Client: The target is a SnoaL-like domain-containing protein from Microcoleaceae: MLTLHVSTNHEVTIHHNTAKCQSAYQIYRIDPSRQAGENRLDTAGNYFHSLIQTTDGHWLIDGIKQTVVIVSGNPQVHGALRATY

The starting design is a 66-residue minibinder: MNRKMEVENKIIGLVRELNKELQKAIDEVIEMGAESDEEAKALIKEKFREIAKKHGVKIEVDVRIQ

The two are predicted to dock like this:
């Protein structure tokens, strides 16, 4: 299976030694073993990151949340799991 | 480039690098072939916990497959 991952619209807010970053993601999946029209599954959603600045000034991610908003295409591409149902 | 922009770009870079590792873990689970949606979600959460432990990061995942 072939995939393309895209992230965009990074919005950063900084408050003292903490920060938050929200971004959108798109994932395009193609299963070359399937016929055209049945061989794609695309997903889109958001990432939410929280960050903290250490005493020496470095930023570290201290939390992440991922959500799914849109699913489009053939769910069978994500795995053979749905074919067994 | 002002100081605020430099910090924002640094943060975006950190976010992009962690996201690449998380997305690779999802792709690995898909290629392994889970027997159910629940198994796929559990394997993804396990991979994310491994990555979180490696980086000292707290991860919350809300995965929907539909």
């Amino acid at each position: 299976m072939l995939t393309l991952h895209v992230s965009t619209n990074h919005e950063v807010t900084i408050h003292h030694n903490t920060a938050k970053c929200q971004s959108a993601y798109q994932i395009y999946r193609i299963d070359p073993s399937r016929q055209a029209g049945e061989n794609r599954l695309d997903t889109a959603g958001n990432y939410f990151h929280s960050l903290i600045q250490t005493t020496d000034g470095h930023w570290l991610i201290d939390g992440i949340k991922q959500t799914v908003v849109i699913v489009s295409g053939n769910p069978q591409v994500h795995g053979a799991l749905r074919a067994t149902y | 480039m002002n100081r605020k922009m430099e910090v924002e770009n640094k943060i975006i870079g950190l976010v992009r690098e962690l996201n690449k590792e998380l997305q690779k873990a999802i792709d690995e689970v898909i290629e392994m072939g889970a027997e159910s949606d629940e198994e796929a979600k559990a394997l993804i959460k396990e991979k994310f916990r491994e990555i979180a432990k490696k980086h000292g990061v707290k991860i919350e995942v809300d995965v929907r497959i539909q």

Where do they meet?

Consultant: The binder's first helix lies across the target's sheet, against Val12, Ile14, His49, Leu51, Trp59 and Ile61. A binder strand pairs with the target's strand from Asp62 to Gln66. All structures and binding outcomes here are computed, not measured.

Client: So if I put alanine in place of the binder's Val15, does binding go down?

Consultant: No, it is predicted to hold steady. This first-helix position keeps target His49 but loses Cys21, while binder Leu18 and Leu22 gain packing that may compensate. The starting design remains the incumbent, our best so far.

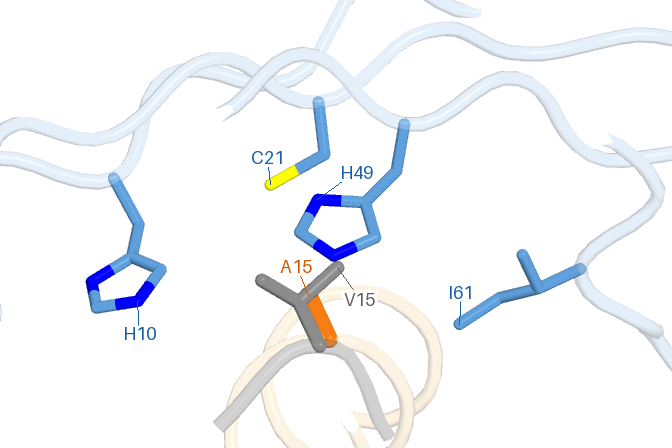
Alanine (orange) in place of Val15 (gray), with target Cys21 and His49 (blue). Throughout, dashed lines are the polar contacts of just the one model drawn; a bond that most other predictions lack is treated as absent in the text.

Client: Would leucine in place of Ile30 help or hurt the interaction?

Consultant: Neither, really, in the prediction, so Ile30 stays. Isoleucine rests against target Met1 and His78; leucine keeps only His78, and the binder shifts. The exact shape here seems to matter little.

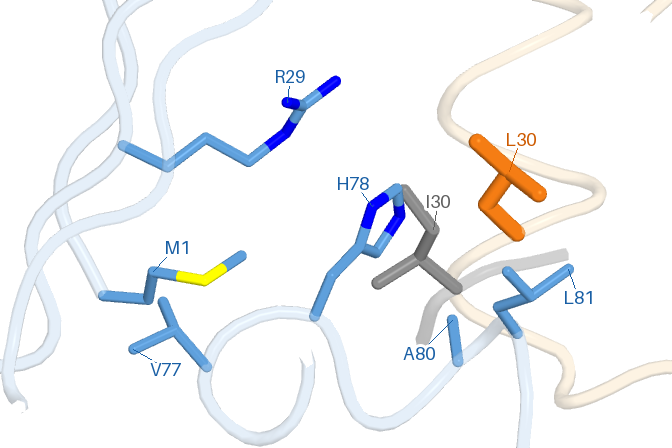
Leucine in place of Ile30, with target Met1, His78 and Leu81.

Client: If the incumbent acquires lysine in place of Arg16 and leucine in place of Glu35, which way does binding move?

Consultant: Probably nowhere; the prediction is flat, and neither is kept. In a shifted pose, lysine still lies against target His10 but lacks arginine's hydrogen bond to the Ser7 backbone. Binder loop position 35 has no lasting contact either way.

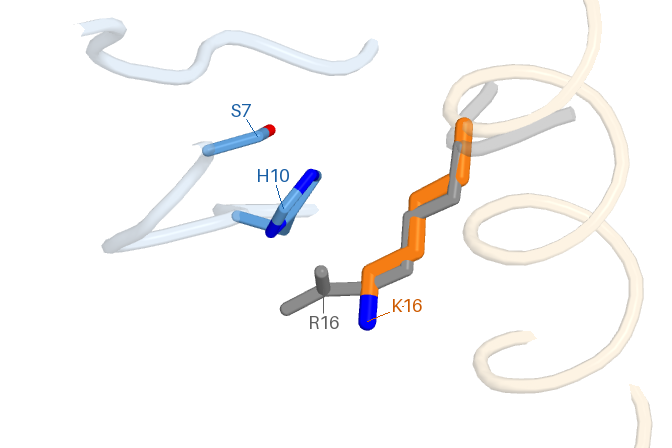
Lysine in place of Arg16, with target Ser7 and His10.

Client: Pick the word for histidine in place of Phe48 plus phenylalanine in place of Arg64: stronger or weaker?

Consultant: Stronger, as modelled, and both carry forward. Loop residue Arg64 only grazes target Val68 and Val69, whereas phenylalanine settles onto Val68, a sensible hydrophobic match. Second-helix position 48 gives up a faint contact with target Gln66. The new ring is the likelier cause, though the changes come together.

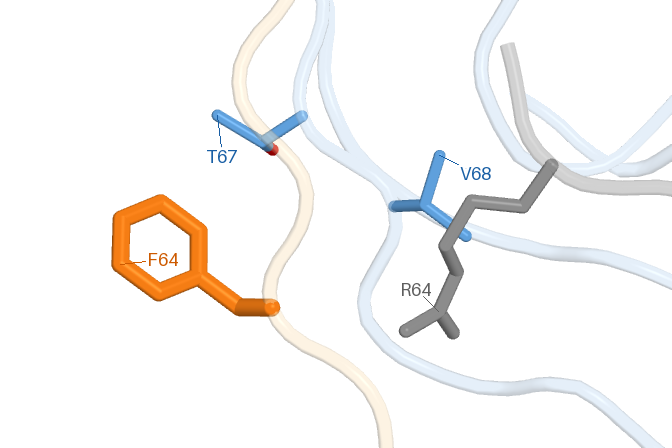
Phenylalanine in place of Arg64, with target Thr67 and Val68, the old binder overlaid on the new pose.

Client: If I introduce leucine in place of Val15 and aspartate in place of Gln23, does binding go down?

Consultant: Yes, predicted binding drops, and the incumbent stands. Val15 sits against target Cys21 and His49, and Gln23, further along the helix, hydrogen-bonds to target His5. This design cannot be placed reliably, so no new contacts explain the loss.

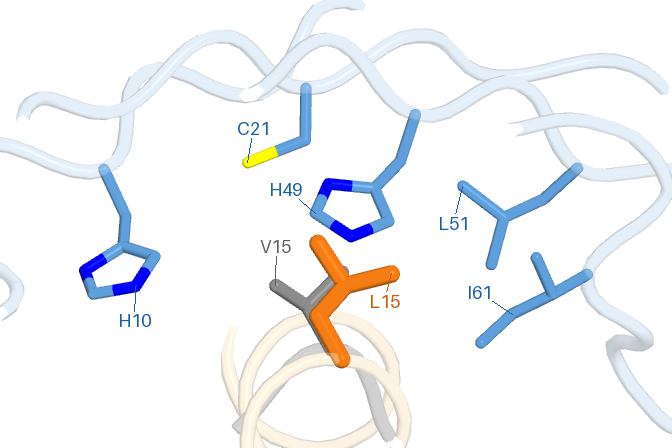
Leucine in place of Val15, with target Cys21, His49 and Leu51.

Client: Would glutamate in place of Arg16, with methionine in place of Ala40, help or hurt?

Consultant: Help, by the prediction, making this the incumbent. Arginine simply leans on target His10; glutamate adds hydrogen bonds to it and to Ser7, suggesting that these side chains suit an acceptor. Second-helix position 40 trades packing against target Leu81 for a light touch on His78. Either change may contribute.

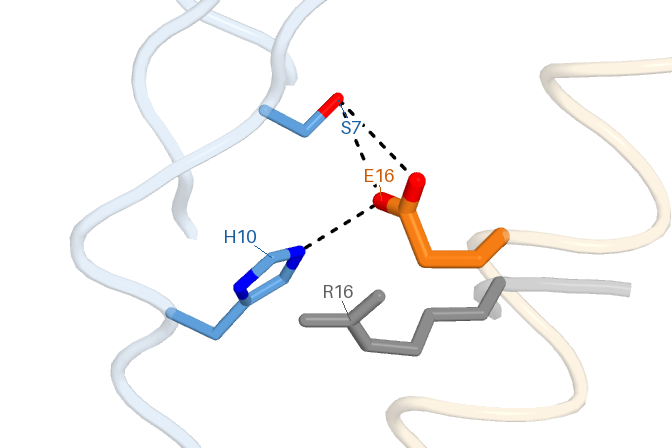
Glutamate in place of Arg16, with target Ser7 and His10.

Client: Suppose it acquires tryptophan in place of Asp62 and glutamate in place of Ile65. Where does binding go?

Consultant: Upward, the prediction says, and both are kept. Strand position 62 exchanges a salt bridge with target Lys65 for packing against it, retaining backbone bonds to Gln66 and Val68. Binder position 65 loses a marginal contact, and Ala34 gains a backbone bond to target Ala80. These contacts don't settle which change helps.

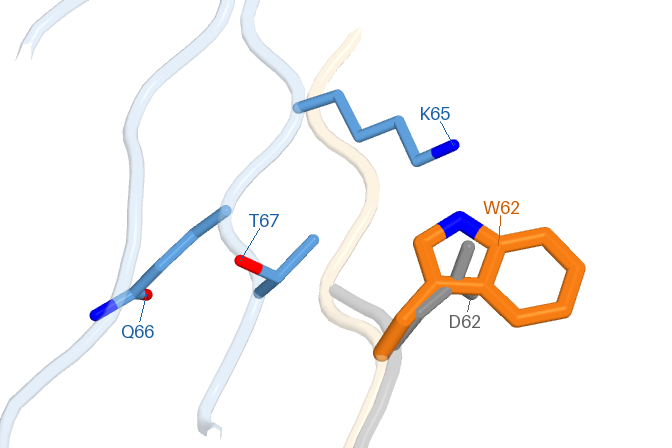
Tryptophan in place of Asp62, with target Lys65, Gln66 and Thr67.

Client: Valine in place of Leu14 and aspartate in place of Asn19: stronger or weaker?

Consultant: Weaker, as computed, so both are dropped. Valine touches target Leu51 and Ile61 as well as the original Trp59. Aspartate keeps the hydrogen bond to target His49 but leaves Tyr47, and binder Glu16 loses its hydrogen bonds. Those losses along the helix may outweigh the added packing.

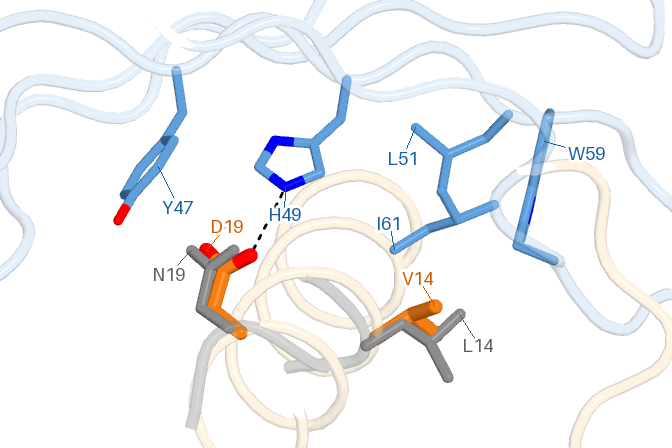
Valine in place of Leu14 and aspartate in place of Asn19, with target Tyr47, His49 and Trp59.

Client: With leucine in place of Ile12 and isoleucine in place of Glu65, does binding fall?

Consultant: Yes, it is predicted to fall sharply, and neither stays. Ile12 spans target His10 and Val12 from the first helix, while leucine reaches only His10. Binder position 65 stays unengaged. Isoleucine's branching may fit better, although the loop change could share the blame.

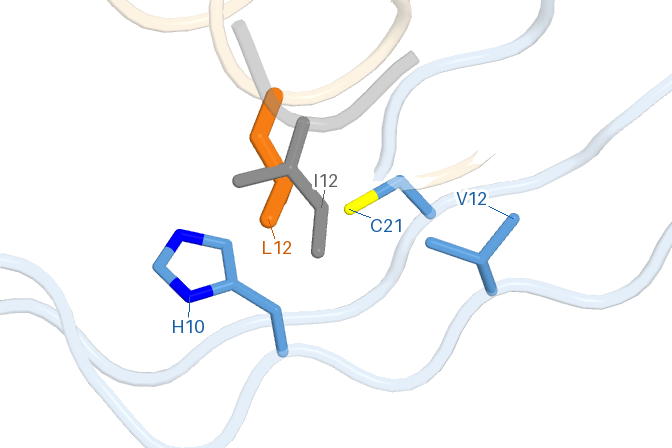
Leucine in place of Ile12, with target His10, Val12 and Cys21.

Client: Do methionine in place of Ile11 and serine in place of Val57 help or hurt?

Consultant: They hurt predicted binding, so the incumbent holds. Methionine keeps target Ile14, Leu51 and Trp59 but swaps Val12 for Ala19 as the binder shifts. Serine, just before the binder's strand, replaces packing along target Ile61 to Ile64 with a hydrogen bond to the Ile61 backbone, perhaps a poor exchange on a largely hydrophobic surface.

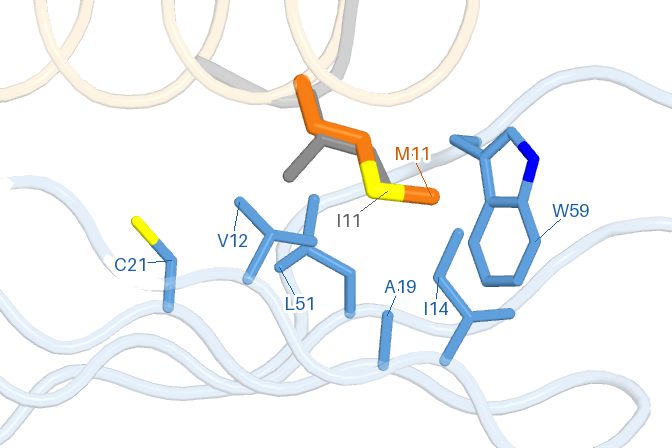
Methionine in place of Ile11, with target Val12, Ile14, Ala19, Leu51 and Trp59.

Client: Which direction does binding take with aspartate in place of Leu18 and tyrosine in place of Met40?

Consultant: Steeply downward, in the prediction; both are discarded. Leu18 covers target Ile61 and Ile64. Aspartate loses Ile64 and hydrogen-bonds to target His49, which loses its bond to binder Asn19. Tyrosine firms up a light contact with target His78. Burying a charge beside hydrophobic residues is the likelier problem.

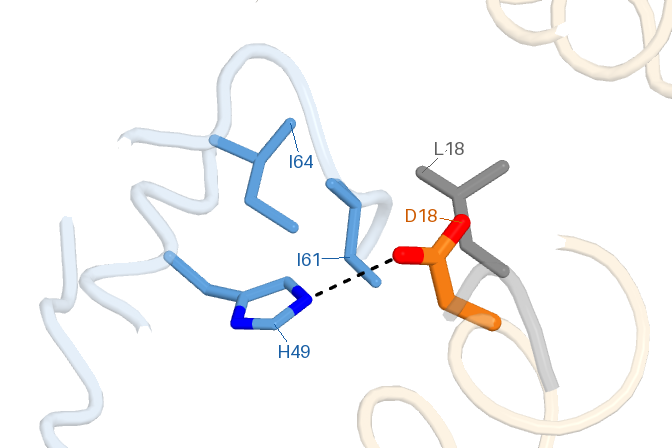
Aspartate in place of Leu18, with target His49, Ile61 and Ile64.

Client: And glutamate in place of Asp27, stronger or weaker?

Consultant: Weaker, as modelled, so Asp27 stays. From late in the first helix, aspartate hydrogen-bonds to target Thr3, which glutamate only brushes. Bonds to the backbone of target Met1 and Ala80 also disappear. The charge is the same, so length appears to matter.

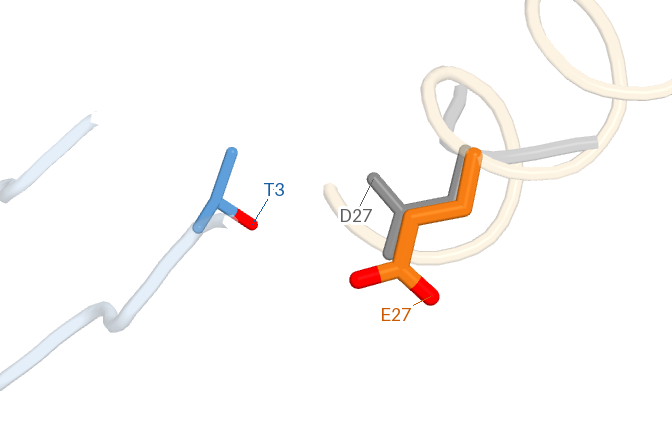
Glutamate in place of Asp27, with target Thr3, the old binder overlaid on the new pose.

Client: If I introduce serine in place of Val7, does binding go down?

Consultant: No, it is expected to hold steady, leaving the incumbent in place. Valine nestles against target Ile14 and Trp59, and serine hardly reaches them, so this early helix contact seems dispensable. So does binder Ala34's bond to target Ala80, which also goes.

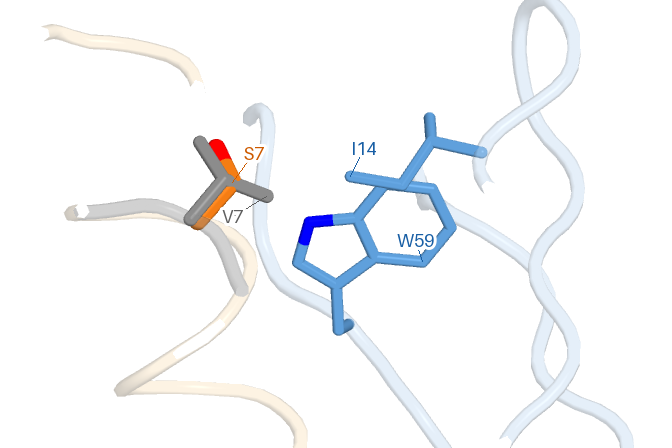
Serine in place of Val7, with target Ile14 and Trp59.

Client: Would arginine in place of Ile59 and tyrosine in place of Glu60 help or hurt?

Consultant: Hurt, by the prediction, and neither is kept. Arginine gives up packing on target Ile64 for polar bonds, including a salt bridge to Asp62. Tyrosine lies against target Ile64 but loses glutamate's Lys65 contact and backbone bonds to Ile64 and Gln66. Disturbed strand pairing may cost more than the salt bridge returns.

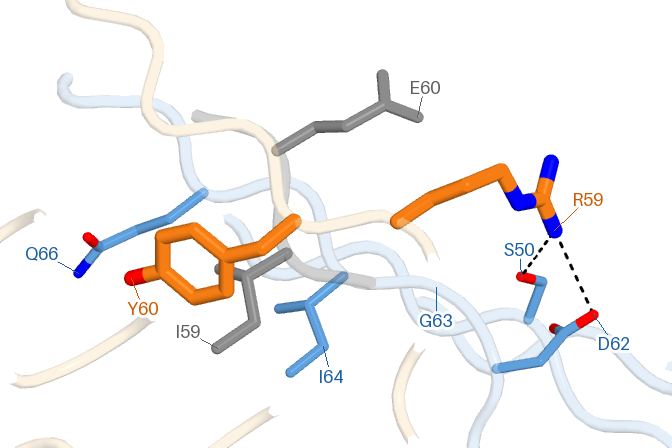
Arginine in place of Ile59 and tyrosine in place of Glu60, with target Asp62, Ile64 and Gln66, the old binder overlaid on the new pose.

Client: If the incumbent acquires lysine in place of Glu16, which way does binding move?

Consultant: Downward, most likely, on this prediction, so Glu16 remains. Lysine loses the hydrogen bonds to target Ser7 and His10, merely skimming the histidine. This isolated change supports the idea that an acceptor suits the spot.

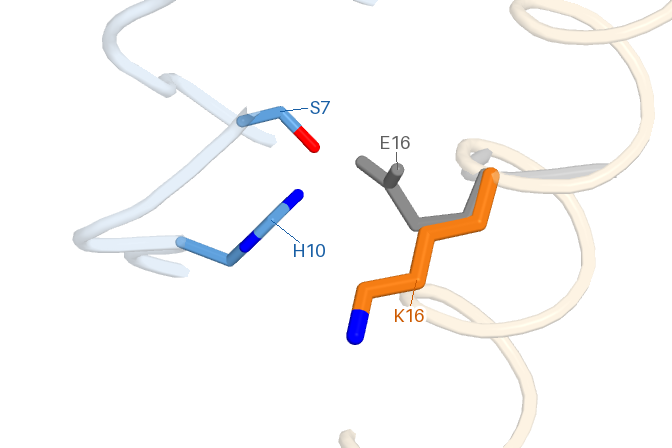
Lysine in place of Glu16, with target Ser7 and His10.

Client: Stronger or weaker for isoleucine in place of Val15 and proline in place of Lys58?

Consultant: Weaker, as computed; the incumbent stands. Isoleucine keeps target Cys21 and His49, but proline loses the backbone bonds to target Asp62 and Ile64, and the binder moves. Proline has no amide hydrogen and fits strands poorly, making it the main suspect.

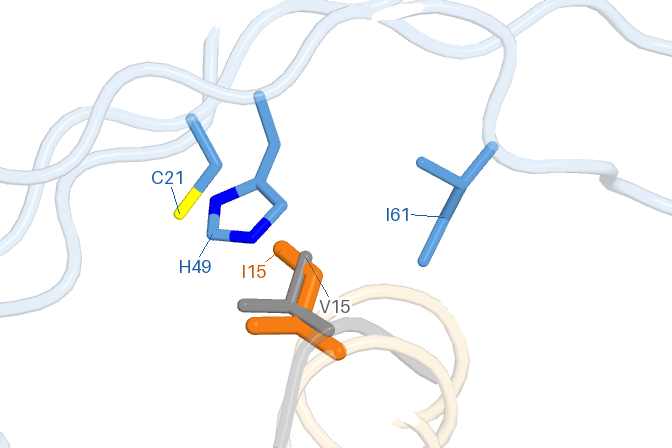
Isoleucine in place of Val15, with target Cys21, His49 and Ile61.

Client: Does binding drop with leucine in place of Val7 and alanine in place of Gly33?

Consultant: Yes, a large drop is predicted, so neither carries forward. Leucine still meets target Ile14 and Trp59, but binder Ile11 loses that tryptophan. Alanine loses glycine's faint contact with target Ala80. Crowding by leucine or strain in the binder's loop could be responsible.

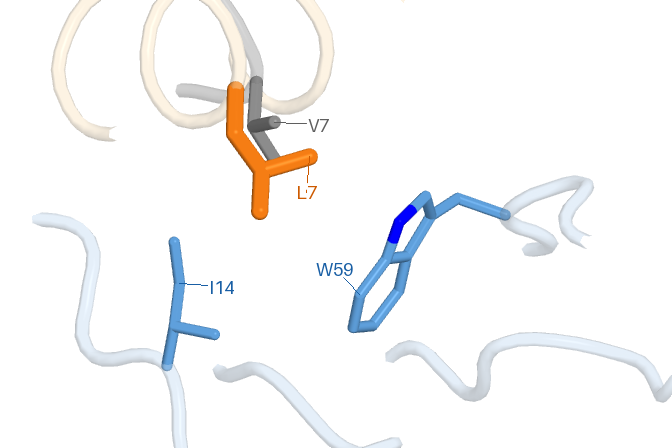
Leucine in place of Val7, with target Ile14 and Trp59.

Client: Would glutamate in place of Trp62 help or hurt?

Consultant: Help, as modelled, and it joins the incumbent. Glutamate keeps the strand's backbone bonds and the packing against target Lys65 while adding a salt bridge to it, apparently combining reach with complementary charge. The binder's terminal Gln66 also gains contacts with target Ile70 and Val71.

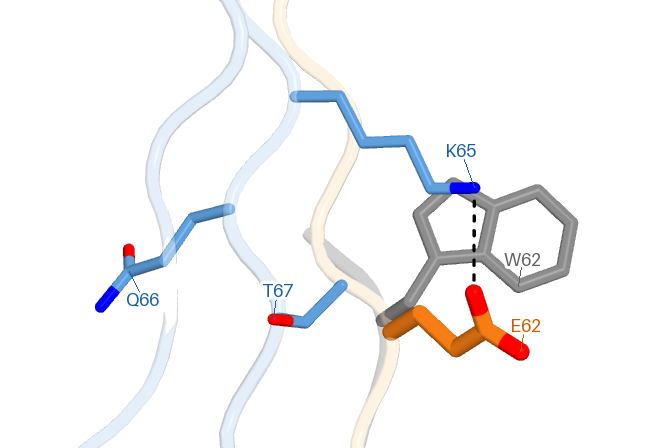
Glutamate in place of Trp62, with target Lys65, Gln66 and Thr67.

Client: Suppose it acquires leucine in place of Val57 and tyrosine in place of Glu62. Where does binding move?

Consultant: Far downward, in the prediction, so both are dropped. Leucine keeps target Ile61 and Asp62, but tyrosine loses the Lys65 contacts and the backbone bonds to target Gln66 and Val68. The strand's end seems to loosen. Tryptophan keeps that pairing, so ring size alone doesn't explain it, and leucine may contribute.

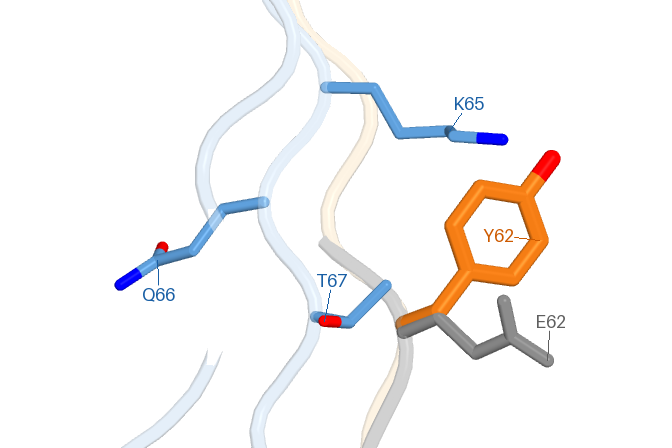
Tyrosine in place of Glu62, with target Lys65, Gln66 and Thr67.

Client: Which design is best overall?

Consultant: The incumbent, carrying Glu16, Met40, His48, Glu62, Phe64 and Glu65. It is predicted to bind far better than the start, with a confidently modelled interface: MNRKMEVENKIIGLVEELNKELQKAIDEVIEMGAESDEEMKALIKEKHREIAKKHGVKIEVEVFEQ

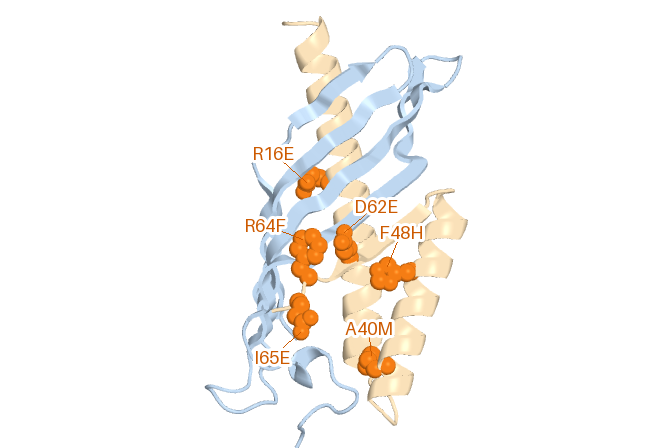
The final complex, with the target pale blue, the binder pale orange and side chains that differ from the start as orange spheres.

Client: What does this target want from a binder?

Consultant: The predictions favor a helix with hydrophobic Ile11, Ile12, Leu14 and Leu18 against the target's sheet. Beside them, they favor hydrogen-bonding side chains: Glu16 for target Ser7 and His10, Asn19 for target His49, and the short Asp27 for target Thr3. They also favor hydrophobic Val57 leading into a paired strand through binder positions 58, 60 and 62, with Glu62 meeting target Lys65 and Phe64 against target Thr67 and Val69.

Binder positions 7 and 15 tolerate smaller residues. The predictions argue against lysine at 16 and glutamate at 27. Less certainly, since these come from paired changes, they also disfavor extra bulk at 7, leucine at 12, charge at 18, and proline or anything else that disrupts the strand pairing.